Client: The target is an Fe/B12 periplasmic-binding domain-containing protein from Nostocales, possibly just one domain of it: MDEYELRIENLKQALGDRRHQLLVSVATISSAYGIWAYGEKHPVGMVLNDIGFQRPLAQRGNFYYINNISEERLANIDGNVLFFLVHGNRRDREILEELQQRPLWRQLKAVQQNQVYFVDAGHWYSMDILAINAIIDDLFKYLVNAP

My starting antibody Fv, numbered sequentially along each chain, is: VH: QVQLQESGPGLVAPSQSLSITCTVSGFGSIFEFENWVRQPPGKGLEWLGMIDQYGLTYYNSALKSRLSISKDNSKSQVFLKMNSLHTDDTARYYCARSIDSGLDYWGQGTTVTVSS VL: DIVLTQSPASLSASVGETVTITCRASGNIKYRLAWYQQKQGKSPQLLVYYADDLADGVPSRFSGSGSGTQYSLKINSLQPDDFGSYYCQHFGFHQTFGGGTKLEIK

In silico complex, binder last:
């Protein structure tokens, strides 16, 4: 069993049957390109599927992502857990702050349940093994080791 | 630091196809796109399209039916193909990388002349 | 698609002068505008992104401004190296350039 498979198994054991009840969404925002959500073909989606999480209906399918999600369709990024990728540039941080003030953001289930986790886009978007390990680290941090 | 180098055919006959290769060094990240831009002699810049690290493409609406952008990540290359050439397609063709919201890095460009 | 109307098309100015180039968009582009300088025979160079953020290494005598449909590039105290062509660009999934402004020494 390679290191990846071992880490996935450890996470599955730590979560138990909970992993099948968690509806896990992954999304981000760009000032230039709007709101994005990630499909099952993306490396992060593959990791979530290997663990056995449920995915929002809009994020199921053999595609990398859907982009340019309007604020009227913000429900497409909702789940009972939302991982939101944060890019380090100033404009993307500013637009994210503005989004969080919008009524439709505040109505998201993940927001109301305080289950939104902001994660480093550099790790969560990459396709290499170091990035995959960072994704797994974050899943432990937020879903297993949280108070 | 990103470096881009275009390589193209120089001279192409009308009604034929144009193929240009961009060799790219450096890493892509979230919201980074490889872009194609052209500039006819003595004229302004025209955006042609772009491609992300997964091969998903976006095109200039007016030219979409004649354009194809593809890539080979194993060779660090991005390709522009344009069909049904006209003499009006004579231009300097650039590849450029957008890292965020702008074309941050540009190649030197390659001139393509469409002539009988 | 967004159409950008850039003005003036050409401009003559002396070293030390201050000039302003404008770019008008056909619809609200919410700061998604960049400015480029192109010296004769060279590739374009990014000056400003997000309407008013200077790219790394760009002298502070360049500044961008604007909102909605109206944007400007201002060049204070022109230097000899500033003469050339300037382009605005709307960026996103479908991108457009303005028609350009040729800045010439008087």

Where does it sit?

Consultant: The site includes strand residues T28, S30, Y33 and W36, loop residues such as H42, Y65 and H87, and helical R90, R91 and Y125. Residues labelled heavy or light are the antibody's; the rest are the target's. All structures and binding effects here are computed, not measured.

Client: Does heavy D100Y with light R32Y bring stronger binding?

Consultant: No, predicted binding weakens greatly. Heavy D100 in CDR-H3 hydrogen-bonds to N89, while light R32 in CDR-L1 bonds to the S31 backbone. The variant has no reliable pose. Tyrosine may fit poorly at either position, but I cannot separate them.

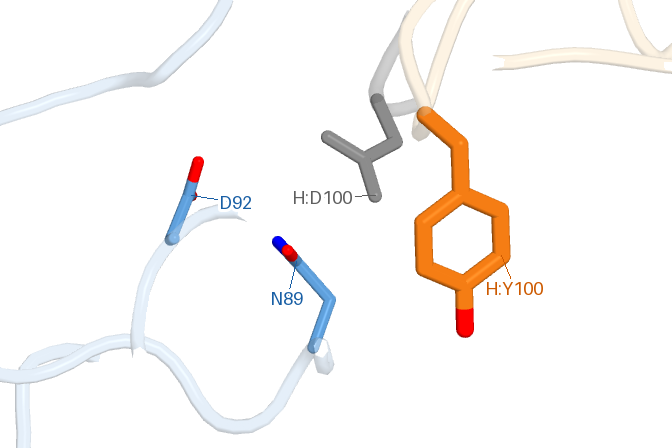
Heavy D100Y laid onto the parent's pose near N89 and D92, with the old side chain gray, the new orange and target residues blue. Throughout, dashed lines are the polar contacts of just the one model drawn; the text counts only contacts that most of the models share.

Client: Is binding preserved with heavy F31S/Q53L?

Consultant: No, it is predicted to fall sharply. Heavy F31 in CDR-H1 nestles among T28, S30, Y33, W36 and H87, whereas heavy Q53 only grazes Y125. No dependable pose emerges. Losing the well-enclosed ring is the likelier cause.

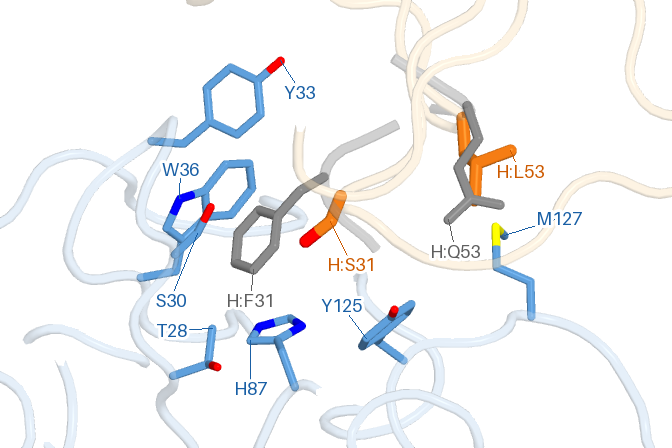
Heavy F31S/Q53L with target T28, S30, Y33, W36, H87, Y125 and M127.

Client: Would heavy Y58F/S101A hold the target more firmly?

Consultant: Yes, more firmly in the model, so this becomes the parent sequence. Heavy position 58 in CDR-H2 loses its hydroxyl and its hydrogen bond to N67, which is evidently dispensable. Heavy 101 makes no lasting contact either way. Heavy Y54 gains P43, and light Y50 switches its hydrogen bond from S31 to the A32 backbone. Neither mutation can take sole credit.

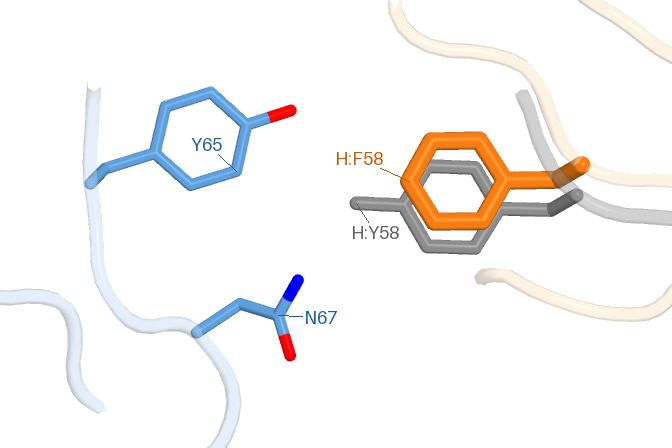
Heavy Y58F beside target Y65 and N67.

Client: Does heavy S29G/I30P/D100N with light F93L bind less or more avidly than the parent sequence?

Consultant: More avidly, by prediction, and all four carry forward. Heavy 29 still just brushes Y125. Heavy P30 keeps H87 and Y125, exchanging Y38 for A121. Heavy N100 loses the N89 hydrogen bond but removes a negative charge near D92, plausibly easing repulsion. Light L93 in CDR-L3 keeps Y33 and N68 while releasing W36 and N67. Heavy L56 picks up W36, and heavy Y54 loses its bond to H42.

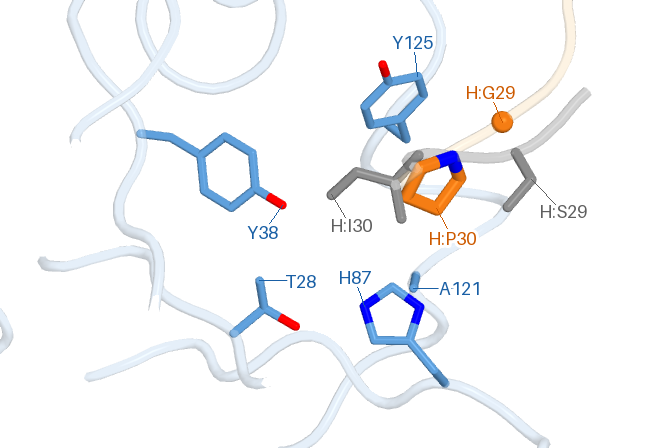
Heavy S29G/I30P with target T28, Y38, H87, A121 and Y125.

Client: Is the binder improved by heavy F31T?

Consultant: It appears not; predicted binding is far worse, with no trustworthy pose. This design isolates the position. Threonine, like serine, is probably too small and polar to replace a ring lying among Y33, W36 and H87.

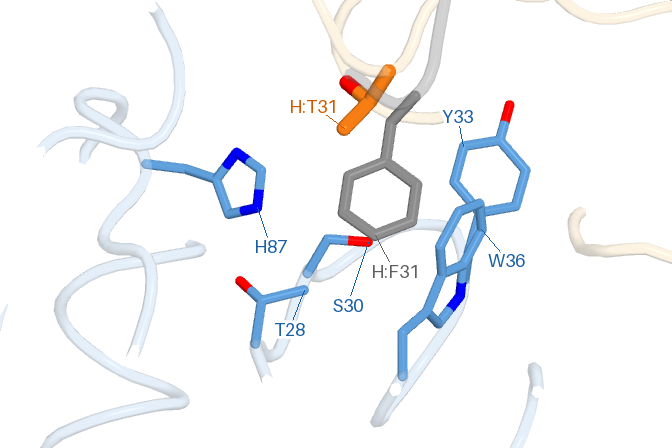
Heavy F31T amid target T28, S30, Y33, W36 and H87.

Client: Does heavy F33H with light G92D strengthen binding?

Consultant: No, modelled binding is much weaker. Heavy F33 rests against target Y33, and light G92 lies at the fringe of A32 and Y33. The variant cannot be placed reliably. A more polar ring or a new charge could each disturb this hydrophobic patch.

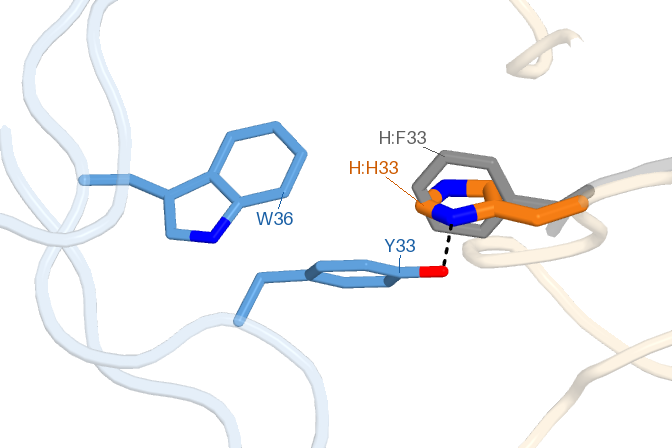
Heavy F33H near target Y33 and W36.

Client: Does binding survive heavy D52Y/Y54I?

Consultant: No, the predicted loss is large, and the pose becomes uncertain. In CDR-H2, heavy D52 hydrogen-bonds to Y65. Heavy Y54 lies against H42, P43, Y64, Y65 and M127 and bonds to the Y125 backbone. Isoleucine offers neither ring nor hydroxyl, and tyrosine may crowd the aspartate's space.

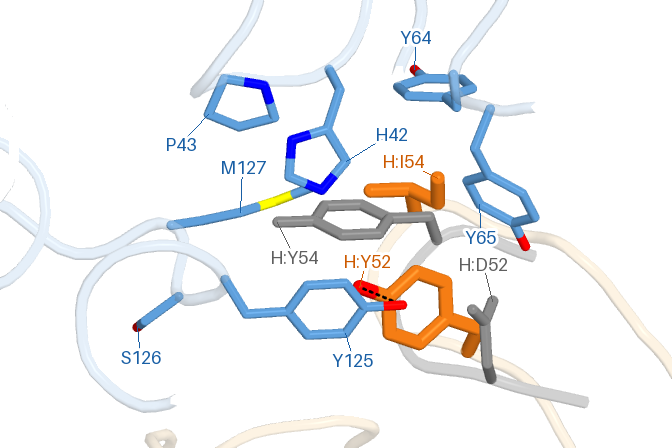
Heavy D52Y/Y54I with target H42, P43, Y64, Y65, Y125, S126 and M127.

Client: Would light D53R give a firmer hold?

Consultant: No, the expected hold is less firm. Light D53 in CDR-L2 forms a salt bridge with R90. Arginine reaches E94 instead, but puts positive charge beside R90 and R91, and light D52 also loses its bridge to R90. Repulsion seems to outweigh the new pairing and some extra packing elsewhere.

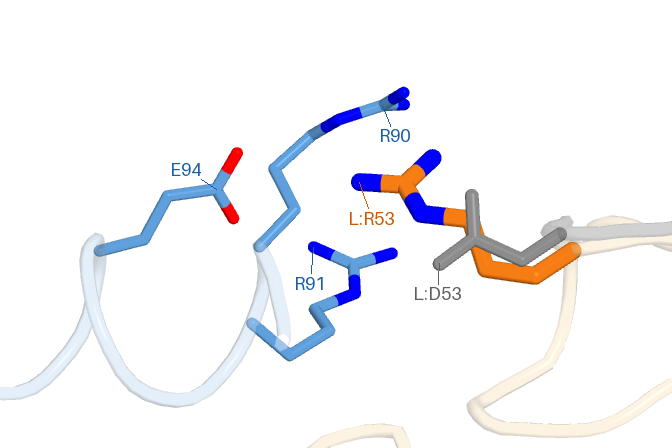
Light D53R with target R90, R91 and E94.

Client: Is heavy F33Y with light L93Y less or more avid?

Consultant: Far less avid, as computed. Both original residues touch target Y33, and light L93 also meets N68. No convincing pose remains. Added bulk and hydroxyls may be hard to accommodate there, though either mutation could be responsible.

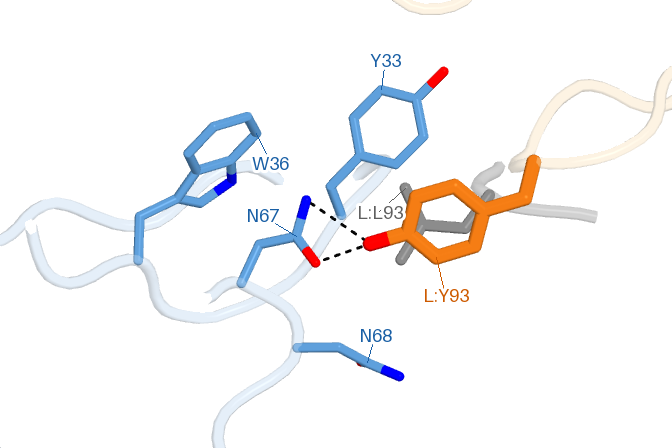
Light L93Y near target Y33, W36, N67 and N68.

Client: Is heavy G28A/D52R an improvement?

Consultant: Apparently not; predicted binding worsens greatly, leaving no reliable pose. Heavy G28 has no stable contact, so I suspect the loss of heavy D52, the partner of Y65. Both its replacements are larger and lack its negative charge, but neither comes alone.

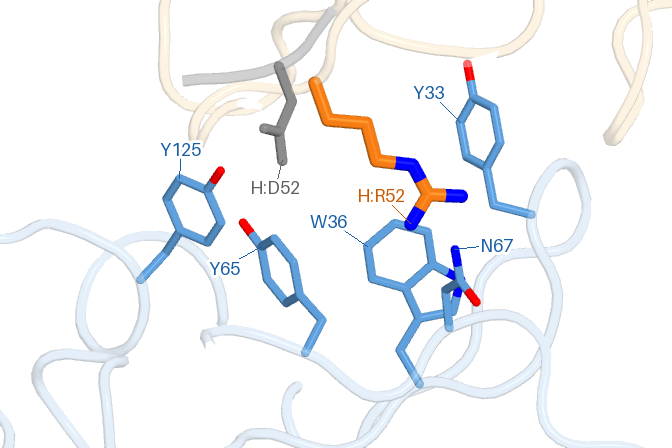
Heavy D52R laid onto the parent's pose, with target Y33, W36, Y65, N67 and Y125.

Client: Does light Q95N bring stronger binding?

Consultant: Yes, stronger binding is predicted, and it joins the parent sequence. This CDR-L3 amide shortens by one methylene. Neither version touches the target consistently, so the contacts do not explain the gain.

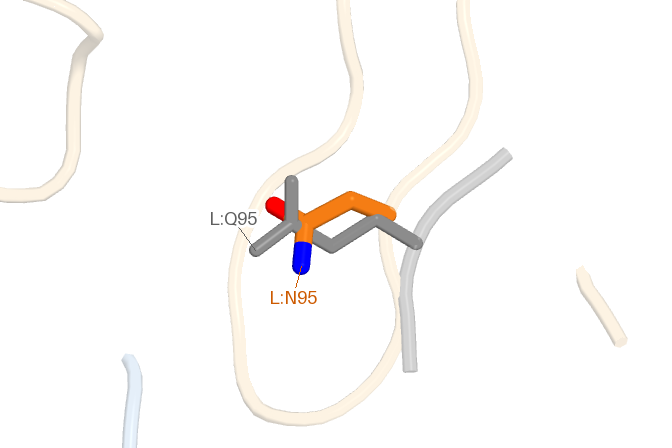
Light Q95N, with no target residue close enough to draw.

Client: Is binding preserved with heavy G28S/L56G?

Consultant: Preserved and improved in the prediction, so both stay. Heavy 28 gives up a faint contact with Y125. Heavy L56 lies against W36 and Y65, whereas glycine merely skims Y65. Meanwhile heavy Y54 regains its hydrogen bond to H42, perhaps because CDR-H2 settles differently.

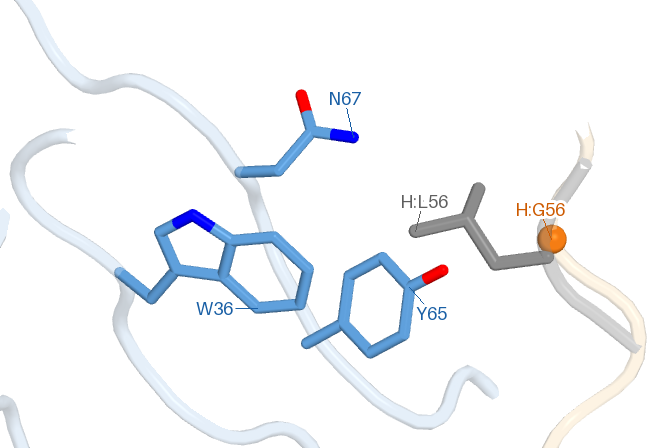
Heavy L56G with target W36, Y65 and N67.

Client: Would light G92P/L93F grip more firmly?

Consultant: No, much less firmly, according to the model. Light P92 presses against A32 and Y33, which glycine only grazes. Light F93 keeps Y33 but loses N68, and heavy D52 loses its packing against Y65, despite added contacts elsewhere. The starting design accommodates light F93, so proline distorting CDR-L3 is a reasonable but unproven suspect.

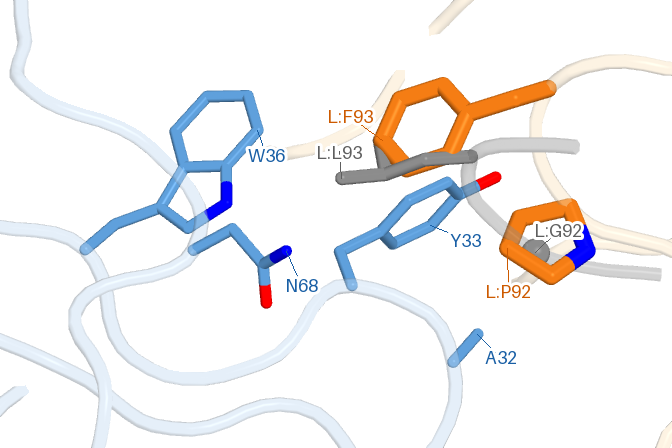
Light G92P/L93F with target A32, Y33, W36 and N68.

Client: Does heavy F33V with light Y31E bind less or more avidly?

Consultant: Much less avidly, by prediction, with no settled pose. The design removes the heavy F33 ring from target Y33 and the light Y31 ring from R91. Glutamate might seem a good partner for arginine, but any benefit is not apparent in this combination.

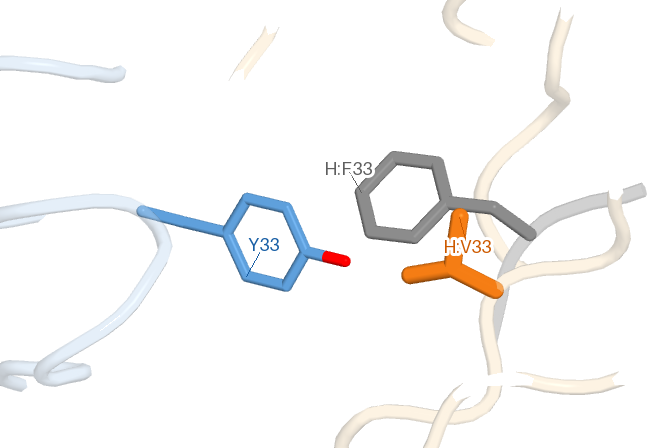
Heavy F33V beside target Y33.

Client: Is the binder improved by heavy E32T/G102P?

Consultant: It appears so; predicted binding improves and both are kept. Neither position makes steady target contact before or after, but heavy N100 gains hydrogen bonds to S30 and D92. Proline may stiffen CDR-H3, or removing the glutamate may help nearby loops settle.

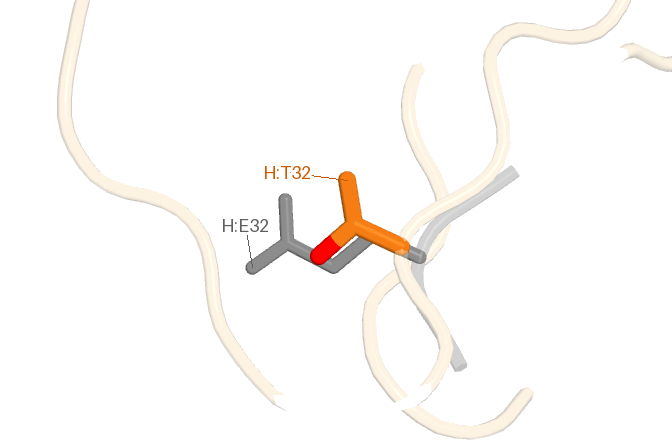
Heavy E32T, with no target residue close enough to draw.

Client: Which design is best overall?

Consultant: This last one, with a confidently modelled interface and far better predicted binding than the start. It carries heavy G28S/S29G/I30P/E32T/L56G/Y58F/D100N/S101A/G102P and light F93L/Q95N: VH: QVQLQESGPGLVAPSQSLSITCTVSGFSGPFTFENWVRQPPGKGLEWLGMIDQYGGTFYNSALKSRLSISKDNSKSQVFLKMNSLHTDDTARYYCARSINAPLDYWGQGTTVTVSS VL: DIVLTQSPASLSASVGETVTITCRASGNIKYRLAWYQQKQGKSPQLLVYYADDLADGVPSRFSGSGSGTQYSLKINSLQPDDFGSYYCQHFGLHNTFGGGTKLEIK

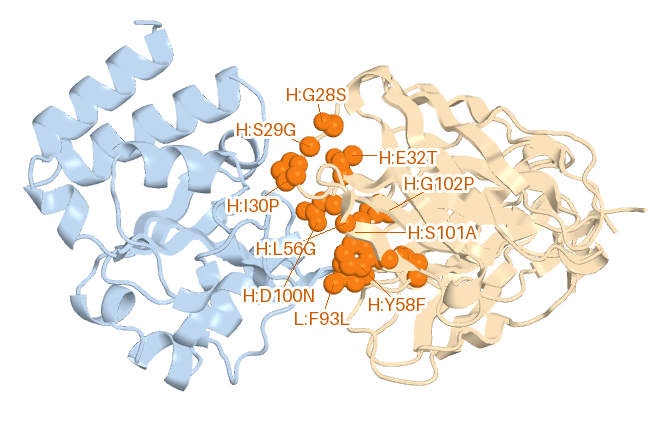
The final complex, target pale blue and binder pale orange, with side chains that differ from the start as orange spheres.

Client: What does this target want from a binder?

Consultant: The predictions favor an aromatic core: heavy F31 among Y33, W36 and H87, heavy F33 against Y33, and heavy Y54 bonding to H42 and the Y125 backbone. Heavy D52 supplies a short polar partner for Y65. Of these, only heavy F31 is tested alone.

Around that core, they favor compact heavy P30 against Y125, neutral heavy N100 beside D92, and light G92 and L93 near Y33. Light D52 and D53 provide acidic partners for R90 and R91, with light Y31 and Y50 lying against R91.

They argue against small polar residues at heavy 31, positive charge at light 53 and, more tentatively, bulk at heavy 52 or any replacement of heavy F33. Heavy 56 needs no large side chain, and heavy 58 needs no hydroxyl.